Target, ribosome hibernation promoting factor from Ectothiorhodospiraceae: MHINLTGRHVDISPGLKSFVMQKLERVVRHFDQITNMHVIVSAEKQSHRAEATWHVAGADMFAEASHPDLRGAITVLIDRIDGQVRKHKDKKSDHDRTKVDNLALREKADRQADESEREVEDDA

Starting binder, a nanobody: QVQLVESGGGSAQPGGSLRLSCAVSGSTLSIFAMGWFRQAPGKQRELVARIFASNGTTNYADSVKGRFTISRDNGWNTVYLQSNSLKPEDSAVYYCNVKLMSLAEGTIDDYWGQGTQVTVSS

Predicted structure:
Amino acid sequence: MHINLTGRHVDISPGLKSFVMQKLERVVRHFDQITNMHVIVSAEKQSHRAEATWHVAGADMFAEASHPDLRGAITVLIDRIDGQVRKHKDKKSDHDRTKVDNLALREKADRQADESEREVEDDA
Amino acid sequence: QVQLVESGGGSAQPGGSLRLSCAVSGSTLSIFAMGWFRQAPGKQRELVARIFASNGTTNYADSVKGRFTISRDNGWNTVYLQSNSLKPEDSAVYYCNVKLMSLAEGTIDDYWGQGTQVTVSS
Repeated sequence: MHINLTGRHVDISPGLKSFVMQKLERVVRHFDQITNMHVIVSAEKQSHRAEATWHVAGADMFAEASHPDLRGAITVLIDRIDGQVRKHKDKKSDHDRTKVDNLALREKADRQADESEREVEDDA
Repeated sequence: QVQLVESGGGSAQPGGSLRLSCAVSGSTLSIFAMGWFRQAPGKQRELVARIFASNGTTNYADSVKGRFTISRDNGWNTVYLQSNSLKPEDSAVYYCNVKLMSLAEGTIDDYWGQGTQVTVSS
């Protein structure tokens, strides 16, 4: 995966770049097929904006976030990217579900997903 | 010249255990993640377990949760898979995987071992 990080009125330090790349861990944990991502961070008067574009299965994706703190904007952006890649993965799984077995497995997965949203018990 | 050296594969009885090891050398790049994938005949390669360097967060395939444990040494030079309560369906070639991060290049790239066979008697 290649990450291009661009600053608009923001200096891109090695520390900031490292922060962005490490925050992508959550995205990689849920969806490991992004080849390229472009992240733009901007400083505004009293806030920071972070936006990203990336490709999945021939589709162009976009997310953005704002926060008073630059690293806060990046953190919210990563949460939004993660949400979109998970939704995209779910739509693709539904489309690829040509085998029969089927509604019951999906209902189990939905119930397990609700409880598994607290998966970070070991992490906390 | 990244090198991944796997060990600890072999044969086991149902209910038995194996400990897989993978030594990673030849790189100055930062570790992003280390893990294990497996591939049984006629199946696609699947994630077994993965550990992320940033905070030690782990992924496990549902089929191995509670039976397999991923760990690493303090220096992130070796990743381990403790495989307990082995079943015939765990039989596969197990591949070590390392994701290396290049800050200069802005990349997170995969590196693979050659694989080690795990066979559980049916």

The site spans a target helix bearing K17, M21, E25, V28 and R29, the nearby loop residue D32, and the strand that follows M1. The nanobody's CDR1 and CDR2 loops sit on the helix, while CDR3 reaches both helix and strand. Numbering is sequential along each chain, without an antibody scheme.

Nothing here comes from an assay: all structures and effects on binding are a model's predictions. Each candidate makes one replacement in the template, the best design so far, and is compared with it.

## Candidate 1: position 109

Q: Does D109→Y leave binding intact?

A: No, it is predicted to impair binding. In CDR3, D109 only grazes target M1, and tyrosine finds no steady partner. The binder's T107 gains a hydrogen bond to target H2, but its I108 loses contact with target I3. The bulky ring may disturb how the loop lies along the strand. The template keeps D109.

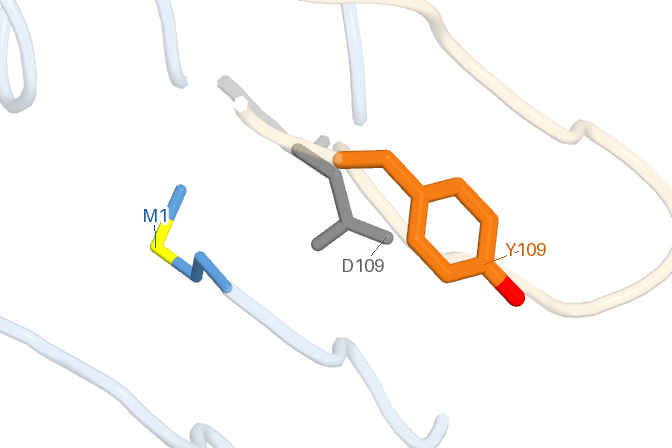
D109→Y near target M1, with the old side chain gray, the new one orange and the target blue. Each close-up shows one of several predicted models, with close polar atoms joined by dashes; a bond that most other predictions lack is treated as absent in the text.

## Candidate 2: position 55

Q: Does N55→V strengthen binding to the target?

A: Yes, predicted binding is stronger. Both asparagine and valine at this CDR2 position merely brush target E25. The pose shifts: the binder's S54 trades a hydrogen bond to E25 for packing against it, and its I108 leaves target M21. These changes offer no clear reason for the gain. V55 joins the template.

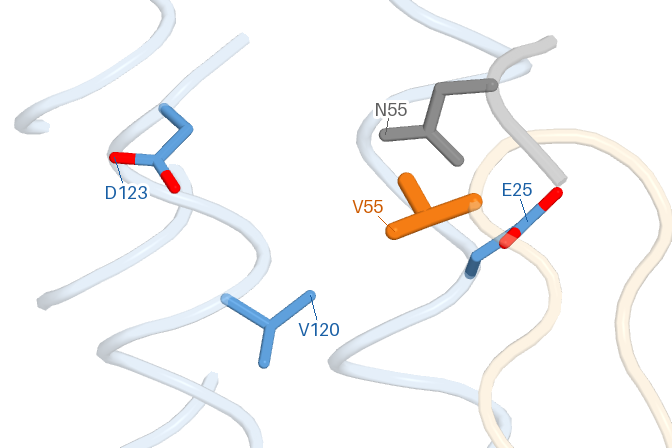
N55→V with target E25, V120 and D123.

## Candidate 3: position 52

Q: Is F52→P beneficial, detrimental or neutral?

A: Strongly detrimental, by prediction. The aromatic ring of F52, in CDR2, lies across target E25, V28 and R29. With proline, the model cannot place the binder reliably. Proline removes that broad surface and constrains the backbone, and either could matter. F52 stays.

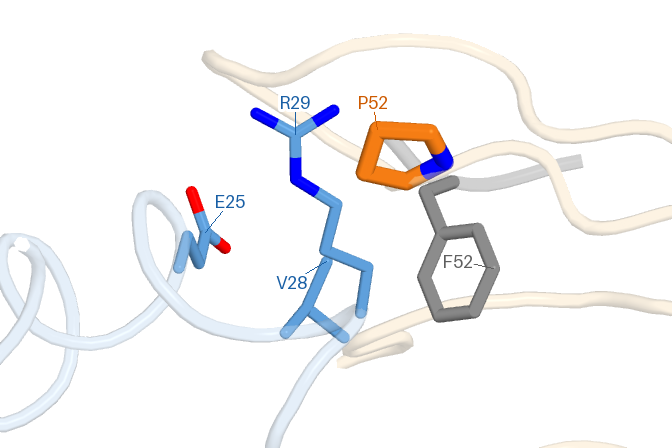
F52→P with target E25, V28 and R29.

## Candidate 4: position 52

Q: Is F52→I affinity-enhancing, affinity-reducing or affinity-neutral?

A: Affinity-reducing in the model, by a wide margin. Isoleucine is still hydrophobic, yet no convincing complex emerges. A shorter, branched side chain probably cannot cover target V28 and the carbon stems of E25 and R29 as a flat ring does. The template is unchanged.

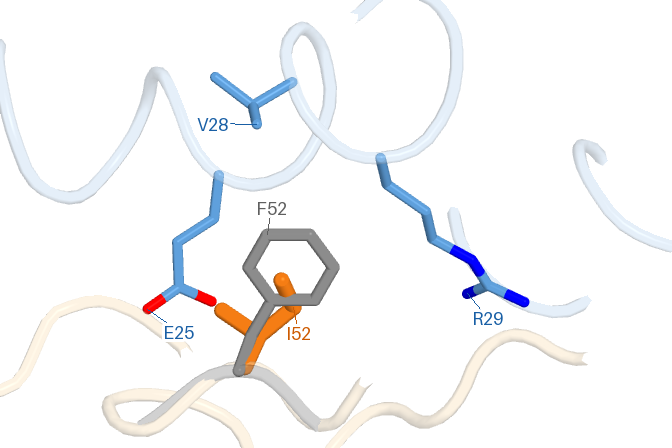
F52→I laid onto the template's pose, with target E25, V28 and R29.

## Candidate 5: position 108

Q: Does I108→F help or harm binding?

A: Neither, really, as predicted. In CDR3, I108 makes a backbone hydrogen bond with target M1 and packs against I3. Phenylalanine keeps both and adds packing with target M1, M21, E25 and V28. But the pose moves, and the binder's F52 loses target E25 and V28. The new ring seems to take over surface that was already covered, so the template retains I108.

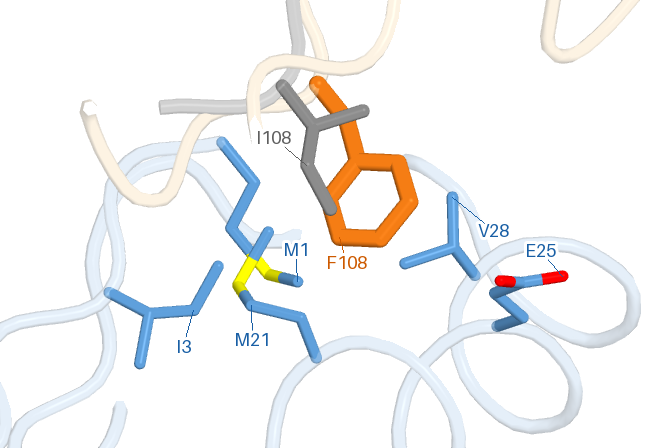
I108→F with target M1, I3, M21, E25 and V28.

## Candidate 6: position 103

Q: Does L103→Y leave binding intact?

A: No, the model expects a severe loss. In CDR3, L103 nestles against target P14, K17 and S18, and its backbone hydrogen-bonds to K17. Tyrosine leaves the binder without a dependable pose, perhaps because its long, rigid ring cannot fit this end of the helix. L103 stays.

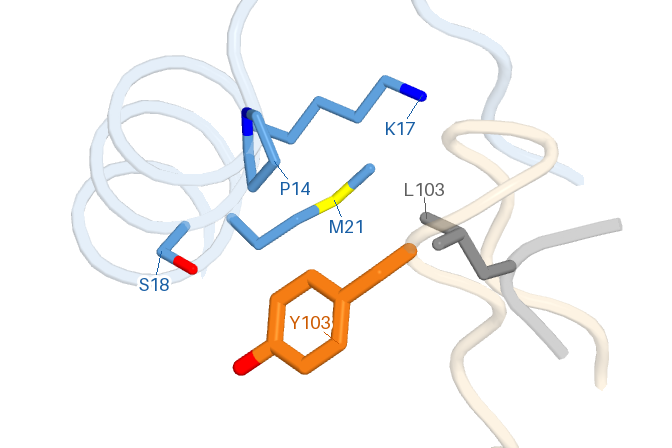
L103→Y with target P14, K17, S18 and M21.

## Candidate 7: position 102

Q: Does S102→H strengthen binding?

A: No, predicted binding gets much weaker. Serine and histidine alike hardly reach target M21. The pose shifts, restoring the binder's I108 to target M21 and breaking the salt bridge between its K99 and target D32. The contacts do not readily explain so large a drop, though a small residue may help CDR3 hold its shape. S102 stays.

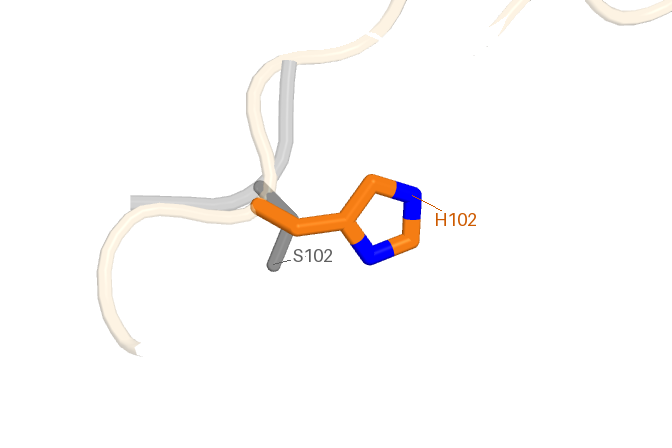
S102→H, with no target residue close enough to be drawn.

## Candidate 8: position 99

Q: Which label fits K99→I: beneficial, detrimental or neutral?

A: Beneficial, the model predicts. In CDR3, K99 packs against target V28 and forms a salt bridge with D32, whereas isoleucine rests on target M1. As the pose adjusts, the binder's R50 also loses its salt bridge to D32, and framework residue L47 settles against that aspartate. The binder's N59 gains a hydrogen bond to the backbone of target R29, and its S54 recovers its earlier one to E25.

Both salt bridges are evidently dispensable in this pose. Exposed charge pairs compete with water, so hydrophobic packing and new hydrogen bonds may be worth more. I99 joins V55 in the template.

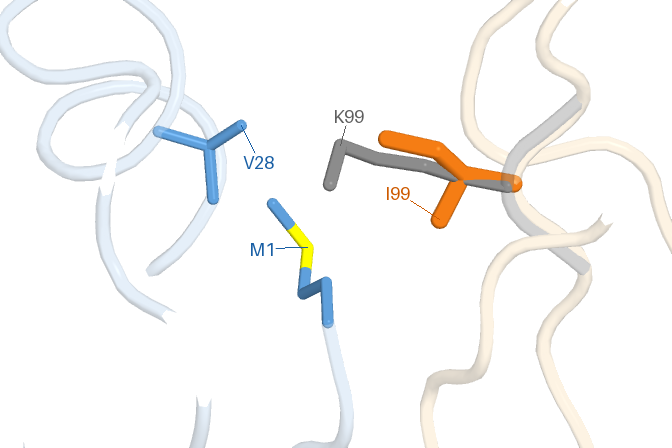
K99→I with target M1 and V28, the old binder laid onto the new pose.

## Candidate 9: position 52

Q: Does F52→Y enhance affinity, reduce it or leave it alone?

A: It sharply reduces predicted affinity. Tyrosine adds only a hydroxyl to the ring that covers target E25, V28 and R29, yet the model finds no trustworthy arrangement. The hydroxyl may lack room or a bonding partner. Alongside proline and isoleucine, this suggests a demand for phenylalanine's particular shape. F52 stays.

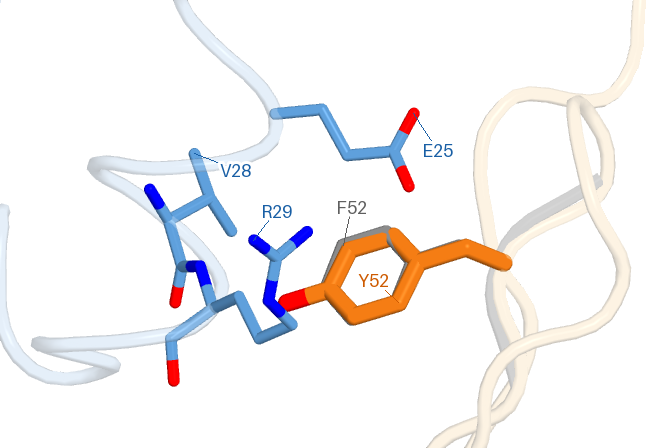
F52→Y laid onto the template's pose, with target E25, V28 and R29.

## Candidate 10: position 59

Q: Put plainly, does N59→D help or harm?

A: Neither, as predicted binding stays about level. In CDR2, N59 packs against target R29 and hydrogen-bonds to its backbone. Aspartate exchanges these for a salt bridge with the same arginine, while the binder's L47 loses target D32. The trade looks roughly even, and N59 remains.

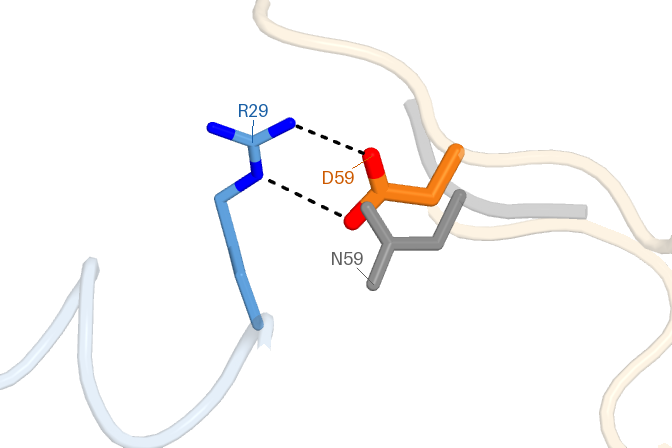
N59→D with target R29.

## Candidate 11: position 57

Q: Does T57→I leave binding intact?

A: Yes, it is essentially untouched in the model. T57 in CDR2 packs against target R29. Isoleucine, branched in the same way, does likewise and also reaches target A113. That extra contact seems too peripheral to matter. The template keeps T57.

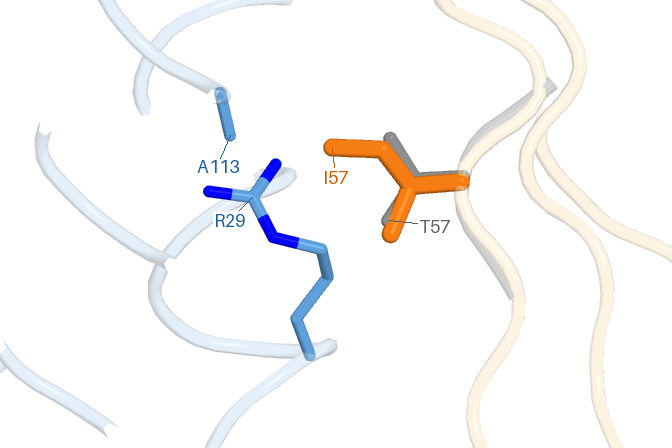
T57→I with target R29 and A113, the old binder laid onto the new pose.

## Candidate 12: position 101

Q: Does M101→L strengthen binding?

A: No, binding is expected to weaken. Both side chains pack against target M21 from CDR3, so the contacts alone do not explain it. Flexible, unbranched methionine may simply fit more closely than leucine. M101 stays.

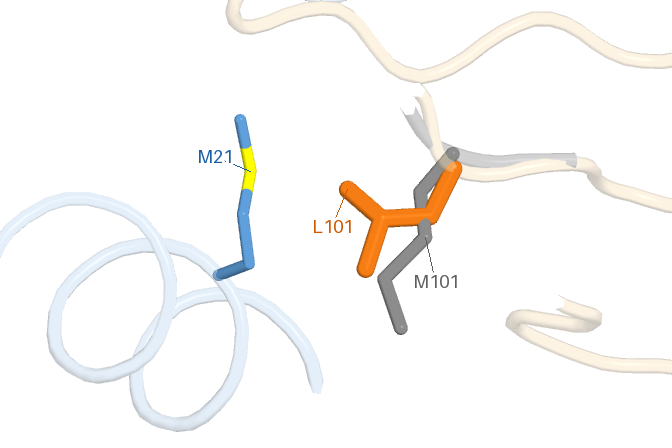
M101→L with target M21.

## Candidate 13: position 109

Q: Is D109→R beneficial, detrimental or neutral?

A: The prediction is strongly detrimental. In the current template, D109 packs against target H2 and hydrogen-bonds to it. Arginine only skims target M1 and H2, and the binder's T107 loses H2 as well. With tyrosine also faring worse earlier, a short, acidic side chain seems better suited here than a bulky one. D109 stays.

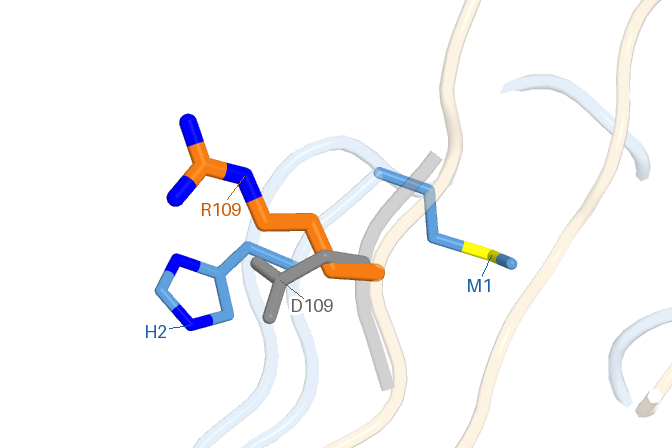
D109→R with target M1 and H2.

## Candidate 14: position 50

Q: Is R50→K affinity-enhancing, affinity-reducing or affinity-neutral?

A: Affinity-reducing, according to the model. R50 in CDR2 now only brushes target V28 and D32, and lysine brushes just D32. The binder's L47 loses D32, but that also happened with N59→D at little cost, so the cause is unclear. Keeping the positive charge appears insufficient, and R50 remains.

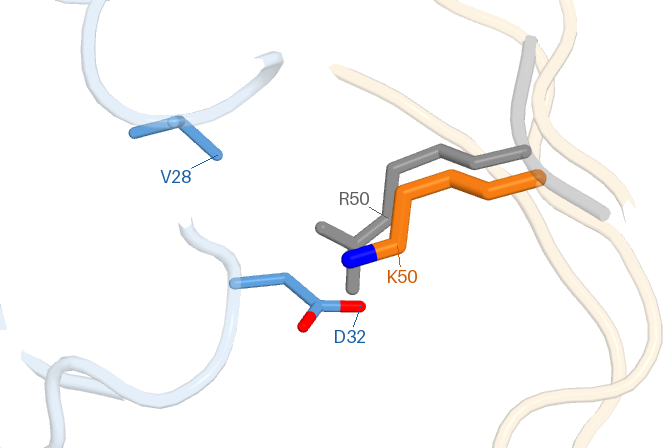
R50→K with target V28 and D32.

## Candidate 15: position 106

Q: Does G106→L help or harm binding?

A: It harms predicted binding badly. In CDR3, G106 forms a backbone hydrogen bond with target L5, and leucine yields no credible pose. Glycine has no side chain to accommodate and can adopt unusual backbone angles, either of which may let the loop approach the strand. G106 stays.

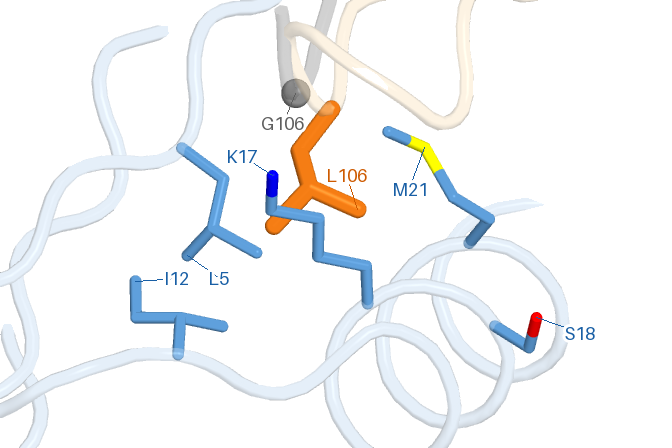
G106→L laid onto the template's pose, with target L5, I12, K17, S18 and M21.

## What the target wants

The best design is candidate 8, carrying N55→V and K99→I: QVQLVESGGGSAQPGGSLRLSCAVSGSTLSIFAMGWFRQAPGKQRELVARIFASVGTTNYADSVKGRFTISRDNGWNTVYLQSNSLKPEDSAVYYCNVILMSLAEGTIDDYWGQGTQVTVSS

It is predicted to bind far better than the starting nanobody, although confidence in its modelled interface is moderate.

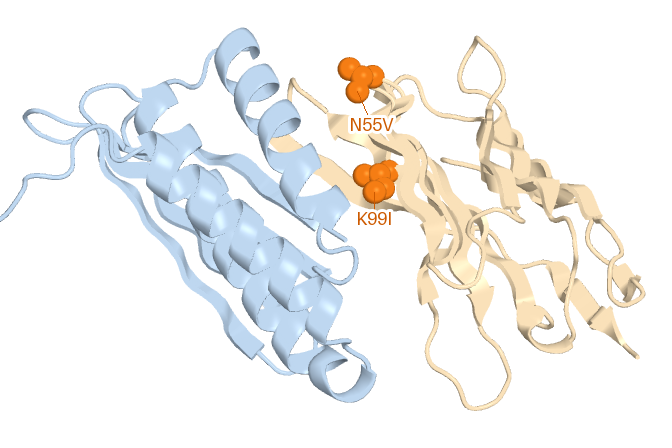
The final complex, with the target pale blue, the binder pale orange and the side chains that differ from the start as orange spheres.

Along the target's strand, the predictions favor backbone pairing: binder G106, I108 and D110 meet target L5, I3 and M1, two residues along from the starting register. They also favor glycine at binder position 106, a short acid at 109 facing target H2, and hydrophobic isoleucine at 99 against target M1.

On the helix, they favor phenylalanine at binder position 52 over target E25, V28 and R29, methionine at 101 against M21, and leucine at 103 beside K17 and S18. Valine at 55, arginine at 50 and serine at 102 are preferred despite little direct contact. Binder positions 57, 59 and 108 each tolerate the alternative tried, without gain.

The predictions argue against replacing binder F52, even with tyrosine, and against added bulk at 102, 103, 106 or 109. They give little reason to chase extra contacts or salt bridges for their own sake.